Interviewer: A lone tryptophan sits in the last helix of our target, an ArsR-type helix-turn-helix protein from the Parcubacteria group. Here are the sequences, each numbered consecutively, with no antibody scheme.

Target: MLDALGLPLRRKLLKRLQKGGAMSLSKLADPFGMKLPRIHRQVMVLERVGLVTTHKRGRVRMCVYNRTGFAELAAWLRSQSQ

Starting nanobody: QVQLVESGGGLVQAGGSLRLACIASGRGPNVYVMAWFRQAPGKEREFVAAIIVVVNITYYGESVKGRFTISRDNAKNTVYLQMNRLKPEDTAVYFCAALQVRPGSIARYTFESFWGQGTQVTVSS

Co-folded model of the target and the binder:
């Protein structure tokens, strides 16, 4: 079962990245007042389904909204309509 | 491996409503996308609705938009399809499908899909 307590947070994180563009994990976390590992776990859920990508730039983990991930999911849904 | 069981199909008069359920079970990772498809005799399988369960983002086929609603029980691995204002043209076998997306694939993402056996919906005029 997915982490139901994390669902509202995941929606907010995704929206923030969609509107604000690429940002570090710490900058992404700032308005939520939570410990960084808690935010990171939710970002990992989003990354596993292709909605966010992350990469390290030096000692900083950057988080990026993945428009392509949504396109791939939509294409999969269309391909199953045959 | 994820297993899907549909329920809630049946016979209903035009203008009526039905609620389908799809229960996902198994020991594998959580399902990330759940969807409904339908197939009438002699026609191609048609996309009906989908939900990205990690964020509850929904999508609908044009023929059902405004009449059908996909939803999810946050406490269960169950997805519902509420079908309102049913028409004879909605008569079909309705299939639940689930998609797991695995990160790190060479081609960006690897999809693994699972399908239920289907449930018959018949709308009489």
């Amino acid at each position: 079962m997915l982490d139901a307590l994390g669902l509202p947070l995941r929606r907010k994180l995704l929206k923030r990245l969609q509107k604000g563009g690429a940002m570090s994990l710490s900058k992404l976390a700032d308005p939520f007042g939570m410990k960084l590992p808690r935010i990171h776990r939710q970002v990992m859920v989003l990354e596993r389904v292709g909605l966010v990508t992350t990469h390290k730039r030096g000692r900083v983990r950057m988080c990026v909204y993945n428009r392509t991930g949504f396109a791939e999911l939509a294409a999969w849904l269309r391909s199953q309509s045959q | 491996q994820v297993q899907l069981v549909e329920s809630g199909g049946g016979l209903v008069q035009a203008g009526g409503s039905l609620r389908l359920a799809c229960i996902a079970s198994g020991r594998g990772p959580n399902v990330y996308v759940m969807a409904w498809f339908r197939q009438a005799p002699g026609k191609e399988r048609e996309f009906v609705a989908a939900i990205i369960v990690v964020v509850n983002i929904t999508y609908y086929g044009e023929s059902v938009k405004g009449r059908f609603t996909i939803s999810r029980d946050n406490a269960k691995n169950t997805v519902y399809l509420q079908m309102n204002r049913l028409k004879p043209e909605d008569t079909a076998v309705y299939f639940c499908a689930a998609l797991q997306v695995r990160p790190g694939s060479i081609a960006r993402y690897t999809f693994e899909s699972f399908w239920g056996q289907g449930t018959q919906v018949t709308v009489s005029s």

Where does the nanobody sit?

Designer: Its CDR3 loop meets that tryptophan, the target's W76, while CDR2 lies against a largely hydrophobic patch including L7, V49, L51 and F70. Binder framework residues F37 and F47 touch the target's L77. All these structures are computed, and every effect on binding is a model's judgment of the interface rather than a measurement.

Interviewer: What happens with N30S and Y32D in the binder's CDR1, plus Y109N in CDR3?

Designer: That variant ranks lower than the start. Y32 originally rests on the target's V49 and Y109 on E72, while N30 only grazes M1. Losing both aromatic rings may cost useful surface, but the model cannot place the variant reliably, so no single change takes the blame.

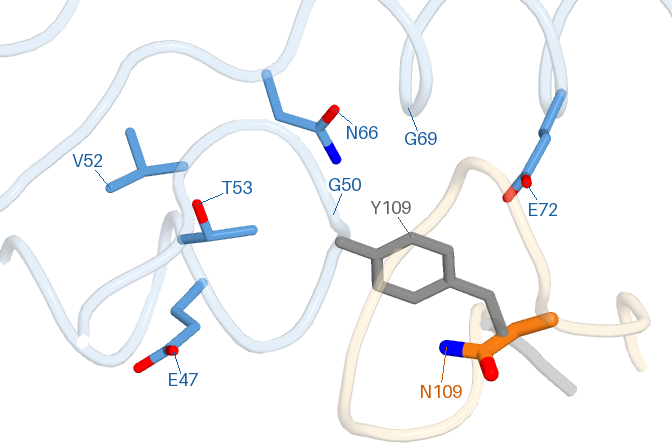
Y109N near target G50, N66 and E72, overlaid on the earlier pose, with the old side chain gray, the new orange and target residues blue. In every panel, a dashed line is a polar contact in that particular model; the text goes by what most predictions agree on, which may be fewer bonds.

Interviewer: And R102E, R108K and F111M, all in CDR3?

Designer: The predicted effect is negative. In the starting design, R102 has no consistent partner, R108 touches the target's T68 and E72, and F111 lies against E72, L73 and W76. The replacements reverse a charge and remove a ring, but without a dependable pose their roles are unclear.

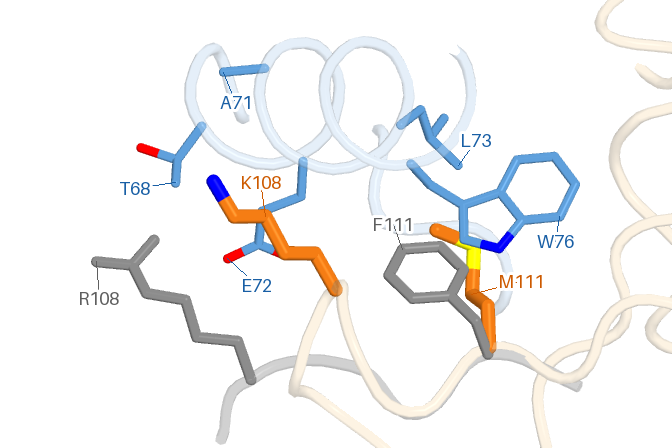
F111M and R108K near target T68, E72, L73 and W76, overlaid on the earlier pose.

Interviewer: How about I57T in CDR2, with L99V and R108L in CDR3?

Designer: By the model, that is less likely to bind. I57 normally covers the target's F70 and L99 meets W76. Valine may fall short of the tryptophan, though the variant's placement is too uncertain to separate that from the other changes.

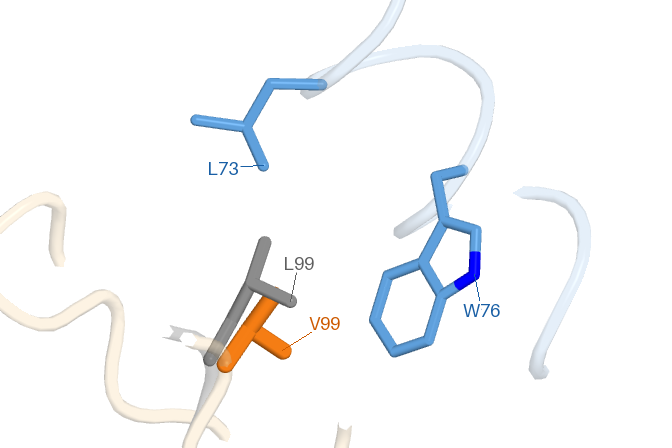
L99V beside target L73 and W76.

Interviewer: What do V55I, V101W and S113F do?

Designer: Together they rank worse. V55, in CDR2, touches the target's L51, while the CDR3 residues V101 and S113 touch V49 and W76. Every replacement is larger, so crowding is plausible, but no trustworthy structure emerges to show it.

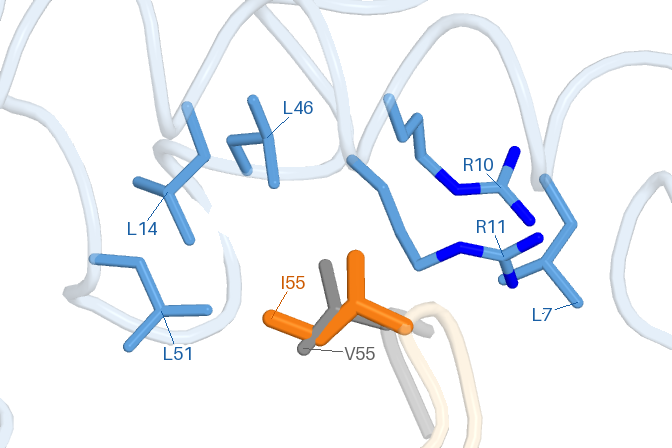
V55I near target R11, L14 and L51, overlaid on the earlier pose.

Interviewer: And F111W alone?

Designer: It is computed to be unfavorable. The phenylalanine fits against the target's E72, L73 and W76, and the model finds no convincing arrangement with tryptophan there. Its double ring may be too bulky for the space.

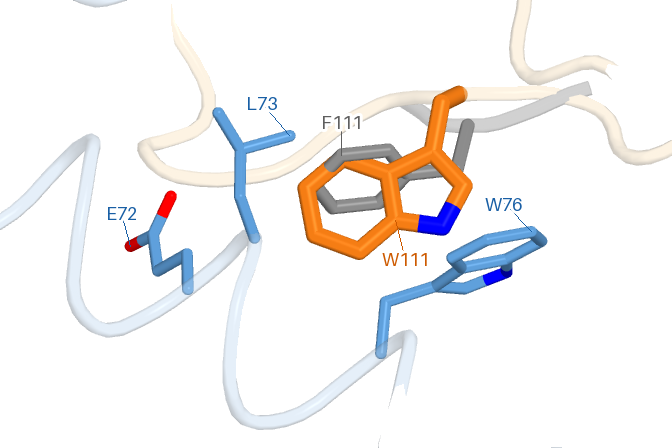
F111W near target E72, L73 and W76, overlaid on the earlier pose.

Interviewer: Staying in CDR3, what about P103E, R108S and Y109S?

Designer: The ranking is essentially unchanged. E103 forms a salt bridge with the target's R48, where proline had no steady partner. Meanwhile S108 gives up T68 and E72, and S109 only brushes E72. The gain and losses may cancel, and the starting design remains the current lead.

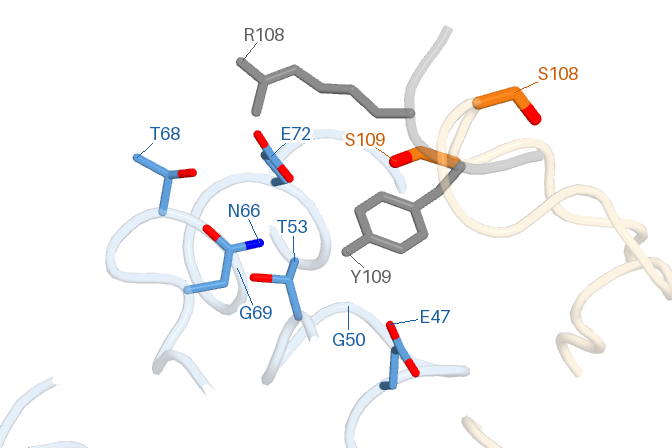
Y109S and R108S near target T68, G69 and E72.

Interviewer: What does N56D do in CDR2?

Designer: This variant ranks lower. The asparagine lies against the target's L7. Aspartate has nearly the same shape but adds a charge, which may be awkward there in this design. With the pose unresolved, that is only a guess.

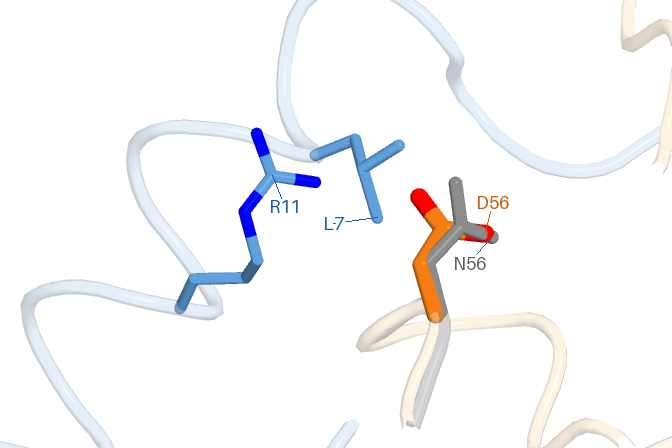
N56D near target L7 and R11, overlaid on the earlier pose.

Interviewer: And V54D, in the same loop?

Designer: The model considers it less likely to bind. V54 nestles against the target's V45 and V49 while its backbone hydrogen-bonds to R10. The variant has no reliable pose, and a likely reason is the cost of stripping water from a carboxylate to seat it among valines.

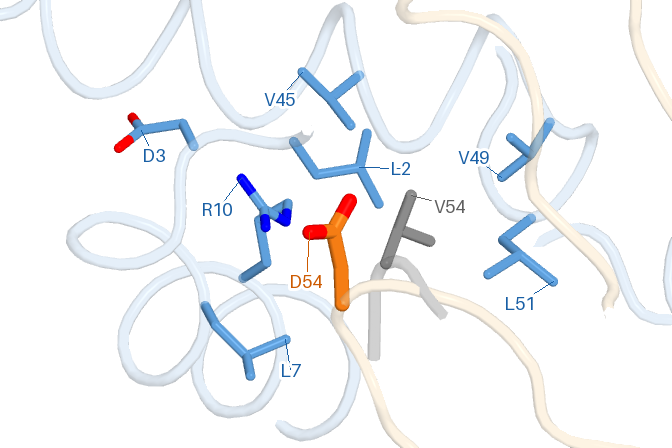
V54D near target R10, V45 and V49, overlaid on the earlier pose.

Interviewer: How does Y109R fare?

Designer: It ranks better and becomes the current lead. Tyrosine simply rested against the target's E72, whereas arginine forms a salt bridge with it and also touches G50. The binder's F111 loses contact with L73 and W76, so the charge pairing appears to be worth some lost packing.

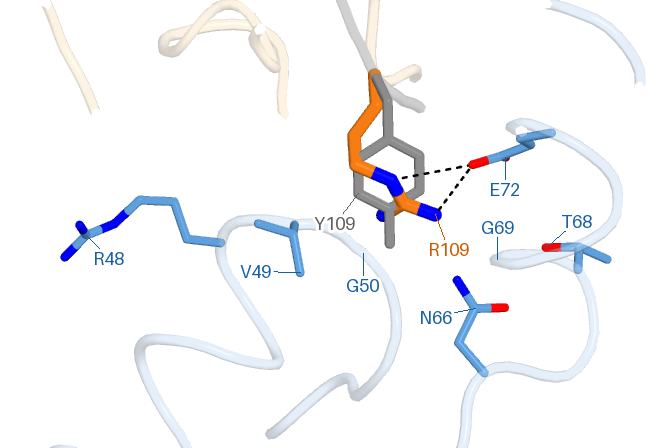
Y109R beside target G50 and E72.

Interviewer: On that lead, what about Y59I in CDR2?

Designer: The predicted effect is strongly negative. Y59 lies on the target's L73, and with isoleucine the model loses confidence in the placement. Since isoleucine is also hydrophobic, I suspect tyrosine's reach, flat ring or hydroxyl matters.

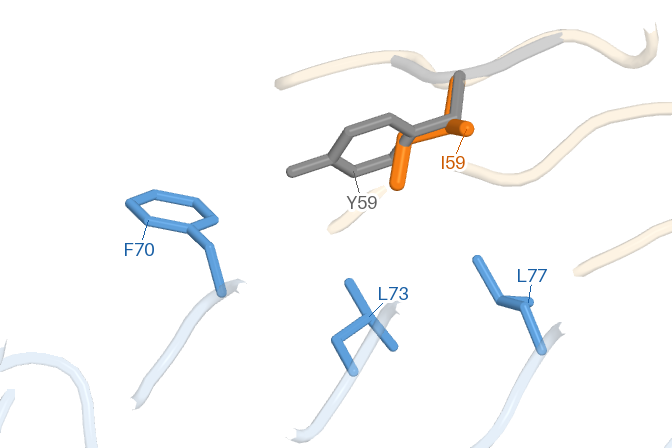
Y59I near target F70, L73 and L77, overlaid on the earlier pose.

Interviewer: And Y59F, combined with V31T and Y32I in CDR1?

Designer: That ranks far lower. In the current lead, Y32 touches the target's V49 and L73, Y59 shares L73, and V31 skims L2. The variant drops one tyrosine's ring and both hydroxyls, but it yields no credible pose, and their separate costs are unknown.

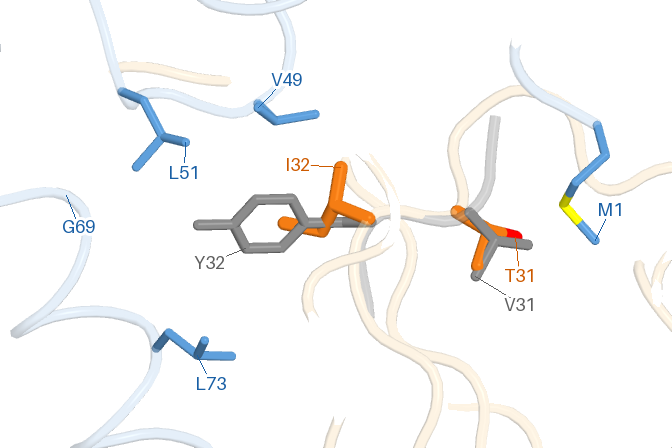
Y32I and V31T near target M1, V49 and L73, overlaid on the earlier pose.

Interviewer: What about Y32R, L99Y and R109L?

Designer: By the model, this one is much less likely to bind. It puts a charge where Y32 meets the target's V49 and L73, enlarges the residue facing W76, and removes the salt bridge to E72. Any of these could contribute, and the structure is too doubtful to decide among them.

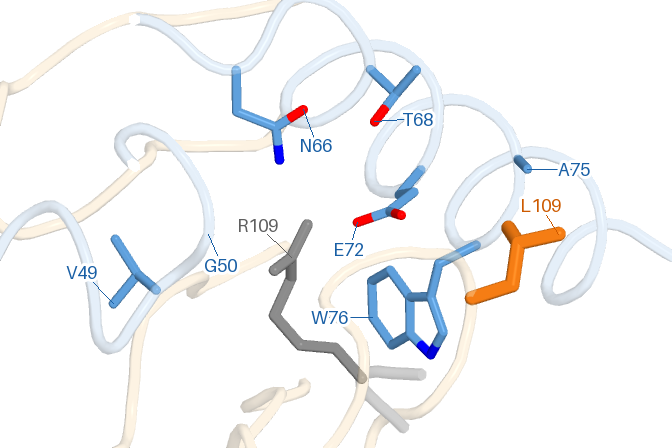
R109L near target G50 and E72, overlaid on the earlier pose.

Interviewer: And R109N by itself?

Designer: It ranks far worse. Asparagine is short and neutral, so it cannot reproduce arginine's salt bridge with the target's E72, and the model no longer settles on a pose. That suggests the current lead relies heavily on this arginine.

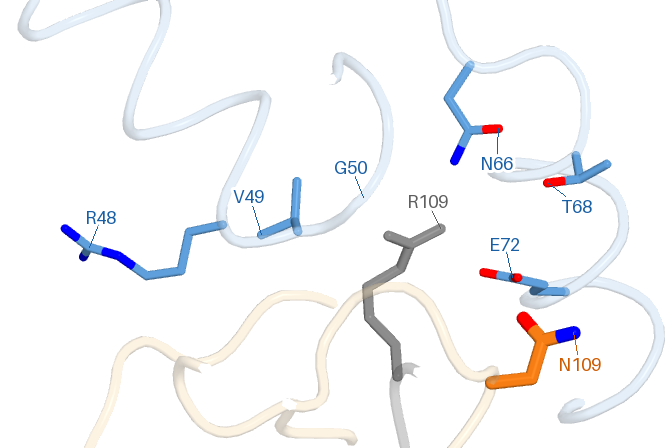
R109N near target G50, N66 and E72, overlaid on the earlier pose.

Interviewer: What comes of Y32H, I57Q and Y59M?

Designer: They are computed to be unfavorable, and the nanobody docks differently. H32 meets the target's L5 instead of V49 and L73. Q57 leaves F70 to hydrogen-bond with Y65 and the backbone of R67, while M59 keeps L73 and adds A74 and L77. These new contacts apparently fail to make up for the old arrangement.

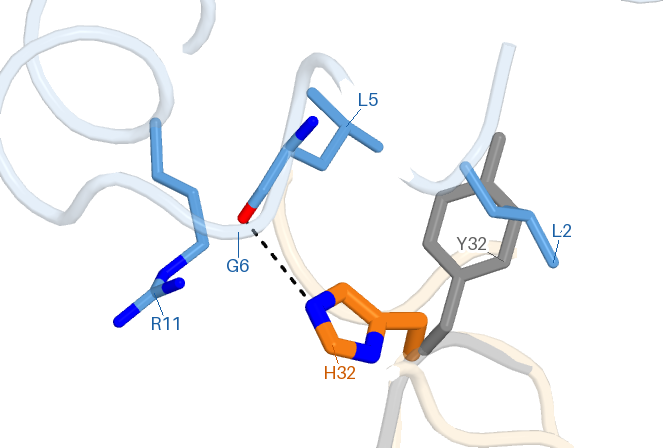
Y32H near target L2, L5 and R11, with the old binder laid onto the new pose.

Interviewer: How about I57T, this time with R102S and F111Y?

Designer: This variant ranks higher and takes over as the current lead. T57 keeps isoleucine's contact with the target's F70, and S102, like the arginine before it, has no regular partner. Y111 lies against L73 and W76, where F111 had been left with E72. That recovered packing may help, although no variant isolates it.

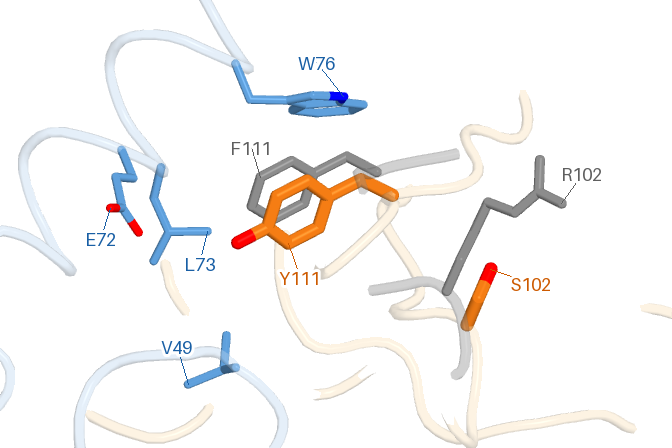
F111Y and R102S near target V49, L73 and W76.

Interviewer: What happens with V53L, N56D and Y111G?

Designer: The predicted effect is positive, and all three changes carry forward. V53, in CDR2, only grazed the target's L2, L7 and R10, while the longer leucine sits against M1 and L2. D56 keeps the contact with L7, and G111 gives up L73 and W76.

Elsewhere, the binder's Y32 gains V45, V33 gains W76 and F37 gains S81, while I52 loses F70, S113 loses W76 and W115 loses Q80. Removing the ring may let the interface resettle. N56D ranked lower alone, so either its effect depends on context or the other changes outweigh it.

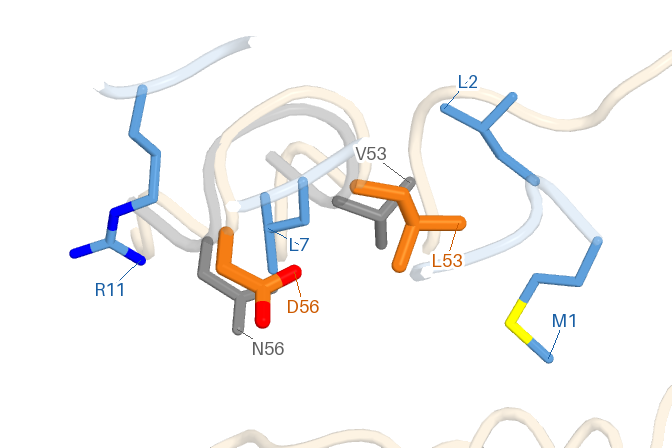
V53L and N56D beside target M1, L2, L7 and R11.

Interviewer: And Y32D alone on this lead?

Designer: It ranks worse. Tyrosine spans the target's L2, V45, R48 and V49. Aspartate keeps V49 and forms a salt bridge with R48, but lets go of L2 and V45. The binder's V33 also shifts from W76 to L77, F47 loses L77 and V54 loses L46. Broad coverage seems more valuable here than a charge pair.

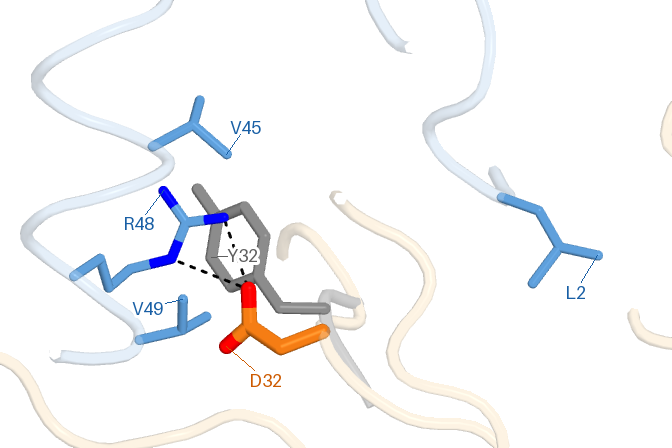
Y32D beside target L2, V45, R48 and V49.

Interviewer: What does L99I do?

Designer: The model rates it far less likely to bind. Leucine reaches the target's W76 and Q80, whereas isoleucine, branching nearer the backbone, keeps only W76. The binder's Y32, V33 and V54 lose V45, W76 and L46, respectively. I52 regains F70, I106 touches G69 and G104 forms a backbone hydrogen bond with R48, seemingly without compensating. A small difference in shape appears to spread across the interface.

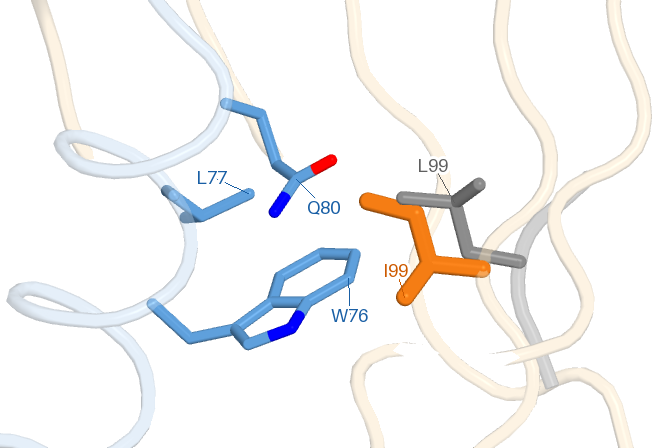
L99I beside target W76, L77 and Q80.

Interviewer: Which design ranks best overall?

Designer: The one carrying V53L, N56D, I57T, R102S, F111G and Y109R. It ranks far higher than the start, with moderate confidence in its predicted interface.

Its sequence is: QVQLVESGGGLVQAGGSLRLACIASGRGPNVYVMAWFRQAPGKEREFVAAIILVVDTTYYGESVKGRFTISRDNAKNTVYLQMNRLKPEDTAVYFCAALQVSPGSIARRTGESFWGQGTQVTVSS

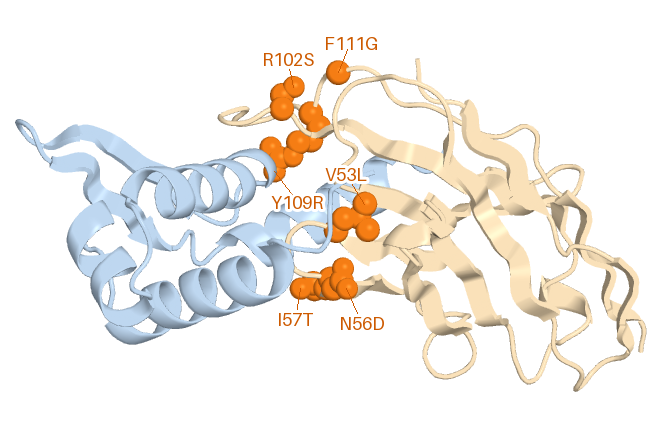
The whole final complex, with the target pale blue, the binder pale orange and side chains that differ from the start as orange spheres.

Interviewer: So what does this target want from a binder?

Designer: The predictions favor well-fitted hydrophobic coverage of its last helix. The binder's V33, L99 and V101 surround the target's W76, with leucine preferred to isoleucine at 99. F47 and A50 meet L77. Y59 covers L73, A74 and L77 and hydrogen-bonds to the backbone of F70, which may be why tyrosine suits that position.

Across the site, they favor tyrosine at binder position 32 and a small nonpolar residue at 54, both against the target's V45 and V49. The backbones of V54 and V55 hydrogen-bond to the target's R10 and R11, and L53 covers M1 and L2. Arginine is favored at 109, though its salt bridge to E72 is not evident in the final interface. Position 111 needs no side chain in the final setting.

The predictions argue against aspartate at 32 or 54, isoleucine at 59 or 99, asparagine at 109 and tryptophan at 111. They also discourage giving up a broad, snug contact just to gain a salt bridge.